A binder for MPT63, an immunogenic protein of Mycobacterium tuberculosis, faces a chemically mixed site. Hydrophobic side chains lie among polar and acidic loops, and covering them also strips water from groups that need hydrogen bonds.

Target: AYPITGKLGSELTMTDTVGQVVLGWKVSDLKSSTAVIPGYPVAGQVWEATATVNAIRGSVTPAVSQFNARTADGINYRVLWQAAGPDTISGATIPQGEQSTGKIYFDVTGPSPTIVAMNNGMEDLLIWEP

Starting 75-residue minibinder: GKYTFFTVIIENIDDKDGKTKIKAADKDKIKVTVKHIGDNQYEITVKYKDRESIFGIKKAPKDNTVNLLLSTPTR

Here is the predicted structure of the unmutated complex.
């Protein structure tokens, strides 16, 4: 059942209705960042997390745009999914059995976040918390 | 929750000649809009029933197919 909630550093999974696609996401190391985000206006402080996407079954294109950094009381900060930093997670489609690791970046305009959530615009899907 | 996931596959996403194909379960109820917003960057809007999901994709230059997991209500 969704959303699935786990600790930062754990792999949380999404499975399609027939079990032919199983996607794992791991998110860790949420912190403020000194990364420069060229060509993208940043309103607050850049934060980062390290994400790994794992194509456990089937092939998947990472939907990095669905990430938010979130405070304990529910303030969300948008992901800078167009960021081109040297460590930015690749948007390449992941073949079955492979994984990809990289940074995701957030524009933090208020209190410090402690949570990362993957949200499709209407509902949370995966939640990582301390 | 009350959500399931369906695969939505967008083939020939780079195509300028109208050859983009959408493959999905329950395709008759899914409307996909693909907006090219930059070099290998797309904003993909997927409407299903009364719901809307927006996917920002920064694909690899060599990729011509994008595989999305769409969360939808069960039914």
């Amino acid at each position: 059942a969704y959303p699935i909630t786990g600790k930062l550093g754990s792999e949380l999974t999404m499975t399609d209705t027939v079990g032919q696609v199983v996607l794992g996401w791991k998110v860790s190391d949420l912190k403020s960042s000194t990364a420069v985000i060229p060509g993208y206006p940043v309103a607050g402080q850049v934060w980062e997390a390290t994400a790994t996407v794992n194509a456990i079954r089937g092939s998947v294109t990472p939907a990095v745009s669905q990430f938010n950094a979130r405070t304990a009381d529910g303030i969300n900060y948008r992901v800078l999914w167009q960021a081109a930093g040297p460590d930015t997670i690749s948007g390449a489609t992941i073949p079955q059995g492979e994984q990809s690791t990289g940074k995701i970046y957030f524009d933090v305009t208020g209190p410090s976040p402690t949570i990362v959530a993957m949200n499709n615009g209407m509902e949370d899907l995966l939640i990582w918390e301390p | 929750g009350k959500y399931t996931f369906f695969t939505v596959i967008i083939e020939n996403i780079d195509d300028k000649d109208g050859k983009t194909k959408i493959k999905a379960a329950d395709k008759d109820k899914i409307k996909v809009t693909v907006k090219h917003i930059g070099d290998n960057q797309y904003e993909i809007t997927v409407k299903y029933k009364d719901r809307e999901s927006i996917f920002g994709i920064k694909k690899a230059p060599k990729d011509n197919t994008v595989n999305l997991l769409l969360s939808t209500p069960t039914r």

All structures and outcomes here were predicted, not measured. Each design mutated the template, meaning the best binder so far. Mutated residues belong to the binder, and the partners they touch to the target.

The first design was p.Phe5Trp + p.Ser53Asn + p.Phe55Ile. Loop residue Phe5 lay against the target's Tyr2, Met14 and Leu125; on strand 5, Ser53 grazed Asn120 and Phe55 covered Ala63 and Gln66. Predicted affinity hardly moved. Trp5 added contacts with Thr15 and Asp16 and a hydrogen bond to Tyr2, while Ile55 scarcely reached its neighbors, so gain and loss may have cancelled.

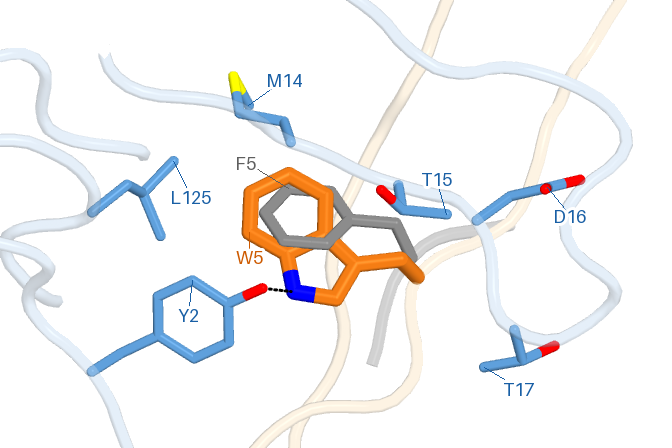
The p.Phe5Trp mutation, old side chain gray and new orange, with target Tyr2, Met14, Thr15, Asp16 and Leu125 in blue. The close-ups each come from a single predicted structure, whose polar contacts are dashed; only those that persist from model to model count as bonds in the text.

In p.Arg51Trp + p.Ser53Asn + p.Ser71Lys, two partners of target Glu123 changed: Arg51 had formed a salt bridge with it, and Ser71 a hydrogen bond. The design was far inferior by the score. It could not be docked reliably, leaving the cause unclear.

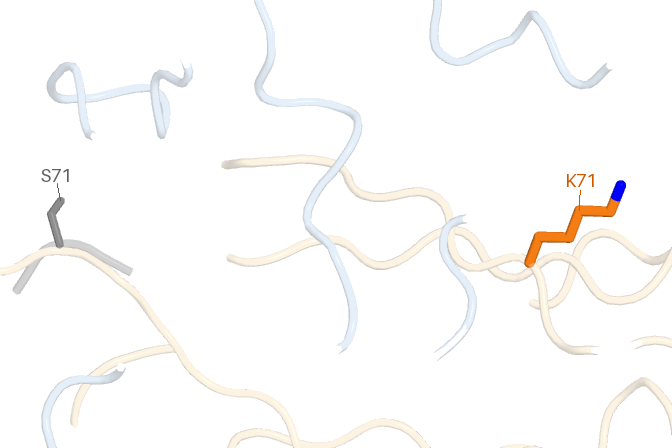
The p.Ser71Lys site, with the template superposed on the new model.

Next came p.Gly1Trp + p.Tyr3Trp + p.Arg51Met + p.Ser53Asn. Gly1 had shared a backbone hydrogen bond with target Tyr2, and Tyr3 had rested on Glu123. Predicted affinity fell sharply. Both tryptophans found partners, and Met51 touched Asn120 and Met122 without a salt bridge. Losing positive charge near an acidic loop may have hurt, but the contacts offer no full explanation.

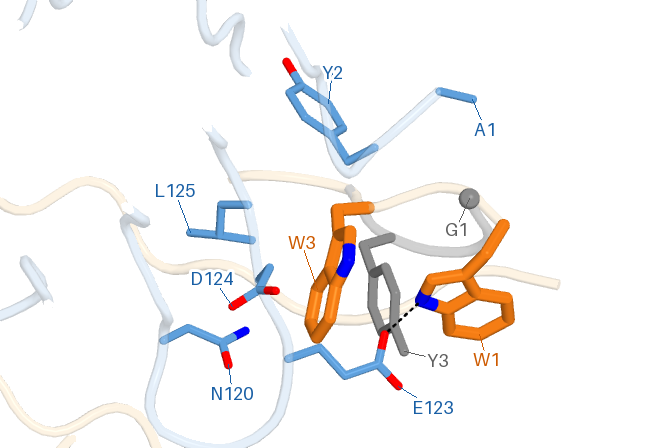
Mutations p.Gly1Trp + p.Tyr3Trp beside target Tyr2, Asn120, Glu123 and Leu125.

The design p.Arg51Tyr + p.Phe55Thr + p.Ile57Asp altered strand 5, where the old side chains touched target Met122, Ala63 and Thr61, respectively. The modelled interface deteriorated badly, and no dependable pose emerged. Burying a carboxylate in place of isoleucine could have contributed.

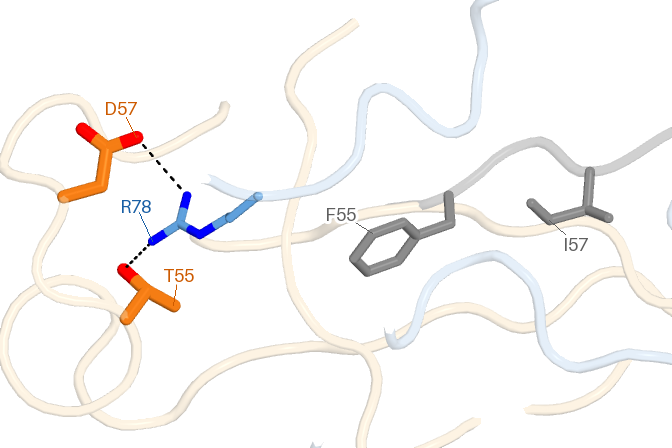
Mutations p.Phe55Thr + p.Ile57Asp with target Arg78, template superposed.

With p.Phe5Gln + p.Gly56Thr + p.Ile57Gln, two hydrophobic contacts turned polar, and Gly56, whose backbone bonded to target Ser65, acquired a side chain. This was expected to be a much weaker binder. Thr56 and Gln57 made new hydrogen bonds, but Gln5 no longer packed against Met14 or Leu125, and Arg51 lost its salt bridge. The bonds apparently could not repay those losses.

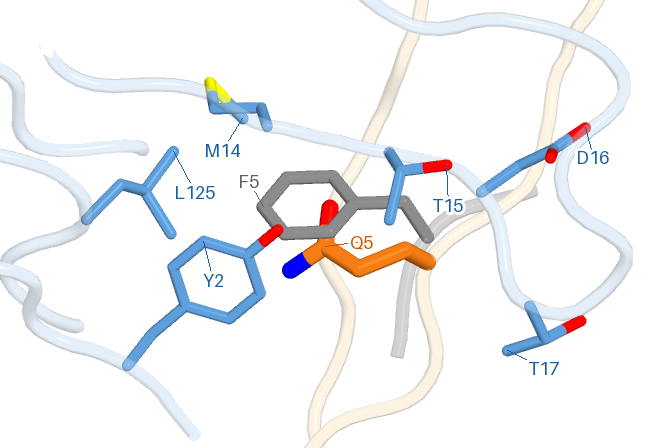
Mutation p.Phe5Gln among target Tyr2, Met14, Asp16 and Leu125.

In p.Lys19Pro + p.Arg51Lys + p.Lys58Arg, Lys19 had no lasting partner, while Lys58 lay on target Trp81 and bonded to the backbone of Gln82 and Ala83. The result was level by the score. Arg58 engaged the same loop, and Lys51 kept Met122 but not the salt bridge, suggesting that bridge was dispensable.

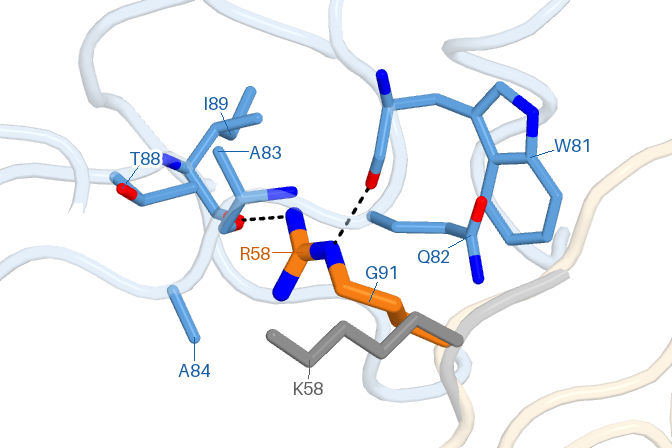
Mutation p.Lys58Arg beside target Trp81, Gln82, Ala83 and Ile89.

The combination p.Gly1Glu + p.Tyr3His + p.Arg51Lys + p.Thr65Ile changed residues touching target Tyr2, Glu123, Met122 and Thr93. Predicted affinity stayed about the same. All four replacements made glancing contact at most, so the original interactions were probably peripheral, or offset by new ones elsewhere.

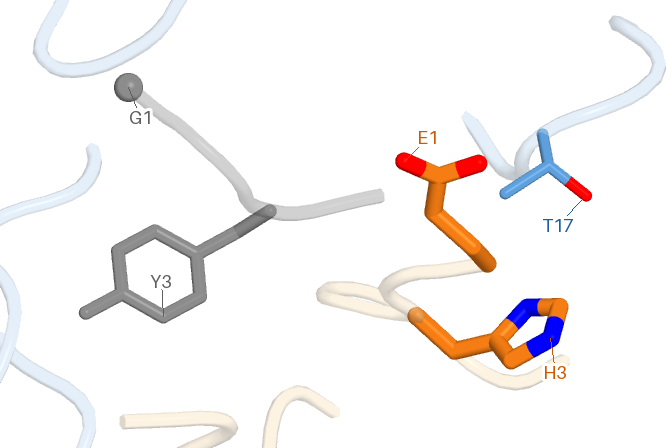
Mutations p.Gly1Glu + p.Tyr3His with target Thr17, template superposed.

The design p.Phe55Asn + p.Gly56Ile + p.Ile57Lys rewrote the stretch facing target Thr61, Ala63, Ser65 and Gln66. It was computed to be highly unfavorable. Its placement was uncertain; lost hydrophobic packing and crowding at the former glycine are both plausible causes.

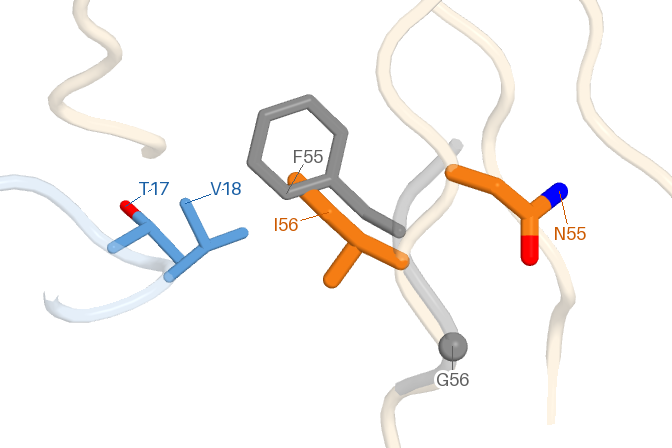
Mutations p.Phe55Asn + p.Gly56Ile with target Thr17 and Val18, template superposed.

In p.Phe5Lys + p.Phe6Tyr + p.Thr7Asn + p.Lys58Leu, the side chains on target Met14 and Trp81 changed alongside two on strand 1: Phe6, without a steady partner, and Thr7, which brushed Asp16 and Val21. Predicted affinity dropped steeply, with no trustworthy binding mode. Lysine would likely suit Phe5's hydrophobic patch poorly.

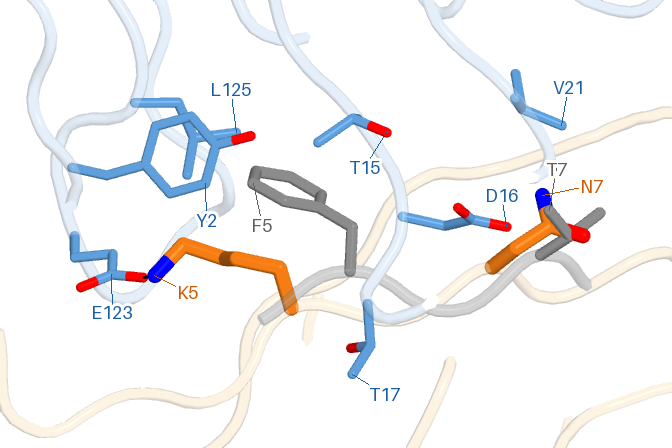
Mutations p.Phe5Lys + p.Thr7Asn with target Tyr2, Asp16, Val21 and Leu125.

Then came p.Lys23Phe + p.Lys58Arg + p.Asn67Thr. Lys23 had no regular contact, while Asn67, on strand 6, touched target Ser59 and Val60 and paired backbones with Thr61. The modelled interface improved, and this became the template. Thr67 preserved the pairing, Arg58 rested on Ala84, Phe23 found no partner, and the Arg51 salt bridge disappeared. Threonine's preference for strands may have helped, though no mutation can be credited alone.

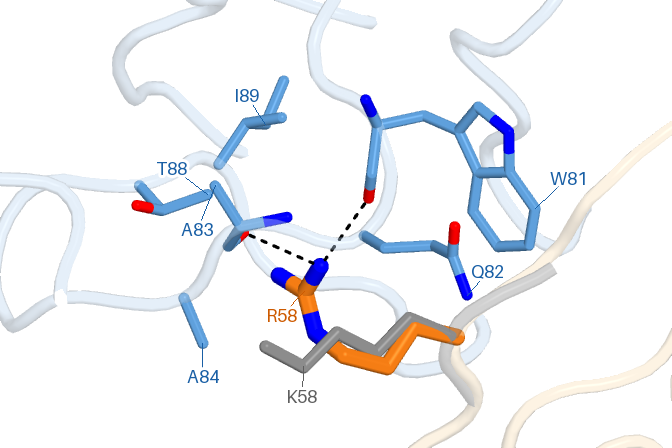
Mutation p.Lys58Arg with target Trp81, Gln82, Ala83 and Ala84.

On this template, p.Phe5Met + p.Thr7Ser + p.Arg58Phe replaced the ring on target Met14, a threonine now bonded to Asp16, and the arginine on Ala84. A far weaker binder was expected. No reliable complex formed in the model, perhaps partly because flexible methionine substitutes poorly for a flat ring.

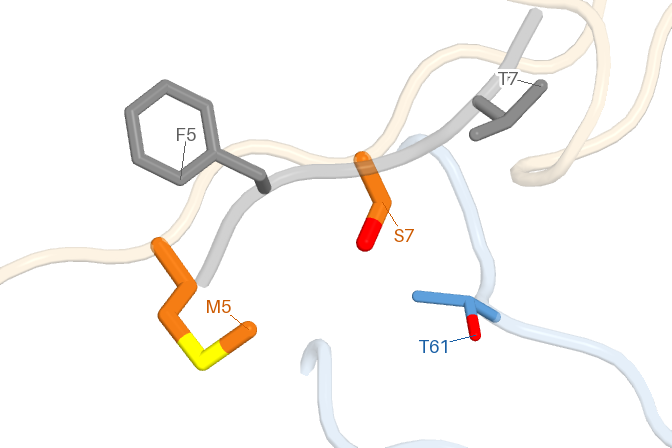
Mutations p.Phe5Met + p.Thr7Ser with target Thr61, template superposed.

The mutations p.Tyr3Ile + p.Thr4Leu + p.His36Lys + p.Thr72Ile involved loop residues skimming target Glu123, Thr17 and Asn120, plus the partnerless His36. The computed effect was neutral. Ile3 settled against Glu123 and Leu125, but the others remained marginal, probably burying little of the added hydrophobic surface.

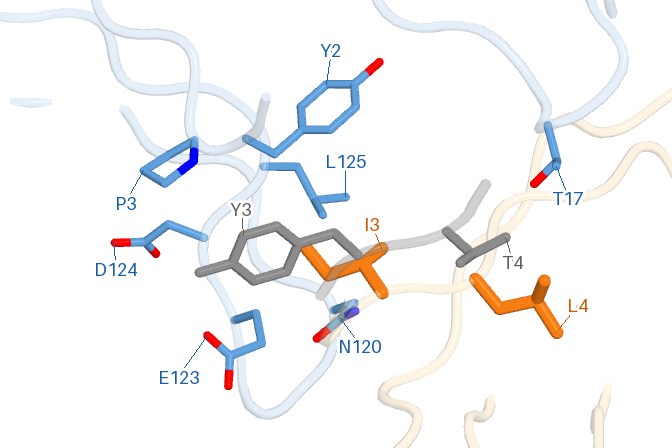
Mutations p.Tyr3Ile + p.Thr4Leu near target Tyr2, Thr17, Glu123 and Leu125.

In p.Gln41Glu + p.Gly56Tyr + p.Arg58Lys + p.Leu69Phe, Gln41 on strand 4 had bonded to target Gln82, and Leu69 on strand 6 had nestled against Met14 and Leu23. This design was inferior by the score. Phe69 added Val21, and the other three all touched Trp81, yet binder Thr7 and Ser53 lost hydrogen bonds and Phe55 left Gln66. The larger rings may have disturbed the fit.

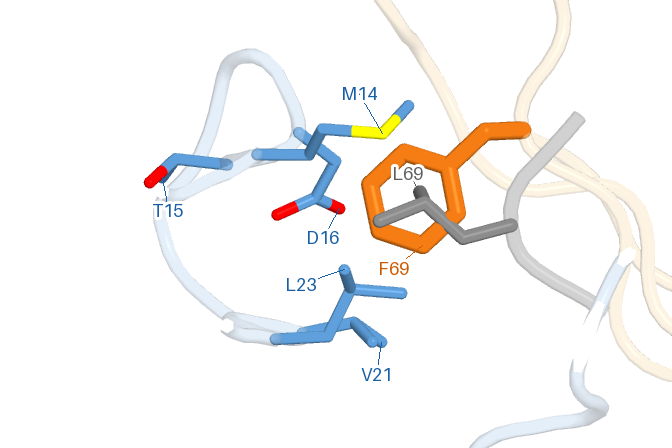
Mutation p.Leu69Phe among target Met14, Thr15, Asp16, Val21 and Leu23.

The design p.Tyr3Ile + p.Gln41Leu + p.Tyr42Phe + p.Asn64Thr revisited positions 3 and 41; Tyr42 had grazed target Trp81, and Asn64 had no steady partner. Predicted affinity rose slightly, and all four were carried forward. Ile3 met Tyr2 and Glu123, Leu41 touched Gln82 without a hydrogen bond, and binder Thr74 newly bonded to Glu123. A snugger fit around that glutamate may have helped, although Ile3 had also appeared in a neutral design.

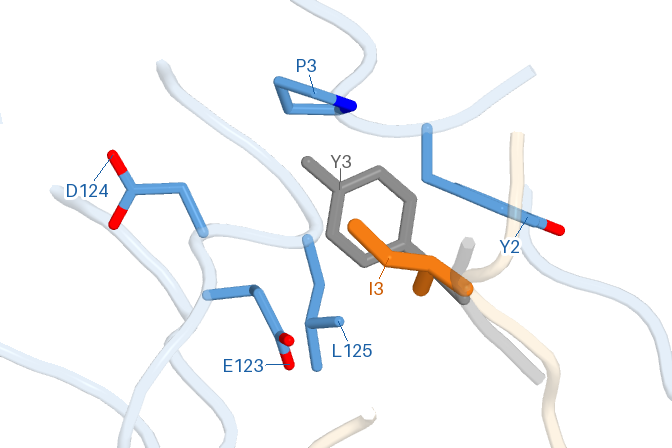
Mutation p.Tyr3Ile beside target Tyr2, Glu123 and Leu125.

With p.Thr7Tyr + p.Phe55Tyr + p.Lys59Ser, the affected contacts were Thr7's hydrogen bond to target Asp16, Phe55's packing against Gln66 and Lys59's faint touch on Gly91. Slightly superior by the score, this became the template. Tyr7 gave up the bond but spread across Asp16, Gln20 and Val21, while Tyr55 and Ser59 kept similar contacts. Broader coverage is one possible reason.

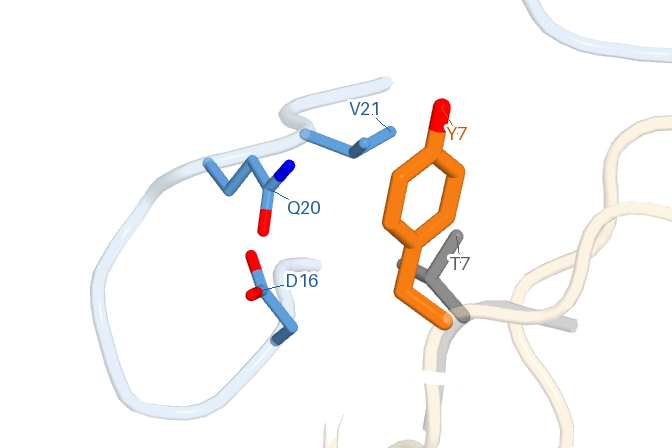
Mutation p.Thr7Tyr with target Asp16, Gln20 and Val21.

In p.Thr45Ile + p.Tyr55Phe + p.Thr72Ile + p.Thr74Ile, Thr45 had no partner, Tyr55 lay on target Gln66, and tail residues Thr72 and Thr74 bonded to Asn120 and Glu123. The modelled interface deteriorated. Phe55 still met Gln66, but both tail isoleucines lost the hydrogen bonds, suggesting that this polar loop prefers polar partners.

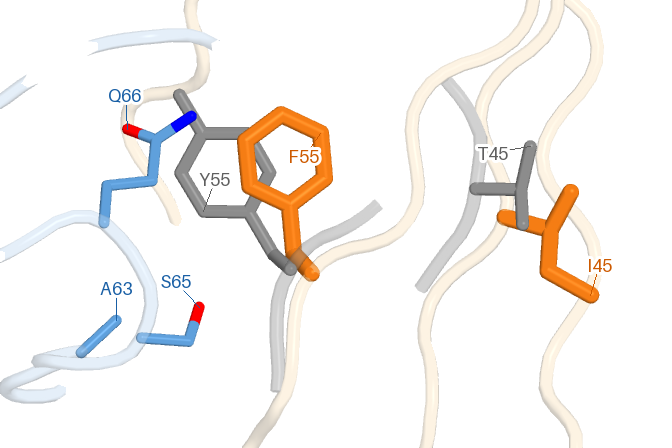
Mutations p.Thr45Ile + p.Tyr55Phe with target Ala63, Ser65 and Gln66.

The best design overall was therefore the template that added p.Thr7Tyr + p.Phe55Tyr + p.Lys59Ser to the two earlier accepted sets. Its interface was confidently modelled, and it was expected to be a far stronger binder than the start.

Final binder: GKITFFYVIIENIDDKDGKTKIFAADKDKIKVTVKHIGDNLFEITVKYKDRESIYGIRSAPKDTTVTLLLSTPTR

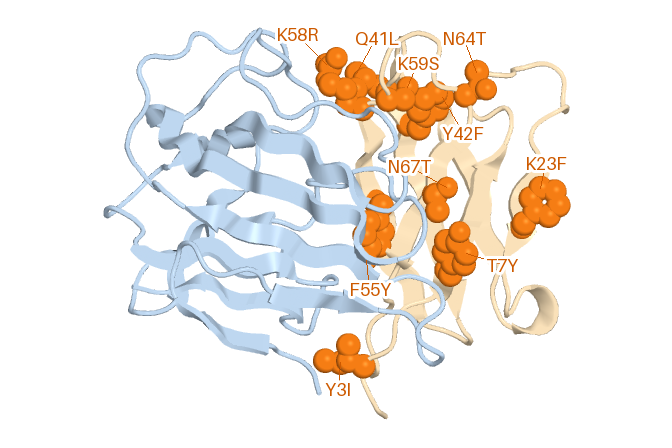
The final complex, target pale blue and binder pale orange, with side chains that differ from the start as orange spheres.

The predictions favor an aromatic ring at binder position 5 and leucine at 69 over the hydrophobic patch around target Met14, with Tyr7 extending across Val21. Along strand 5 they favor a substantial, largely nonpolar side chain at 55, glycine at 56, isoleucine at 57 and a long basic residue at 58. Hydrogen bonds complete the preferred interface, from the backbone of binder Thr67 to target Thr61, Asp63 to Thr93, and Ser71, Thr72 and Thr74 to the loop bearing Asn120 and Glu123.

Because mutations came in groups, these preferences are inferences. They argue against removing the ring at 5, enlarging 56, making 57 polar, making 58 hydrophobic, or replacing both tail threonines with isoleucine. At 51 they favor arginine or lysine over hydrophobic residues, even without a salt bridge.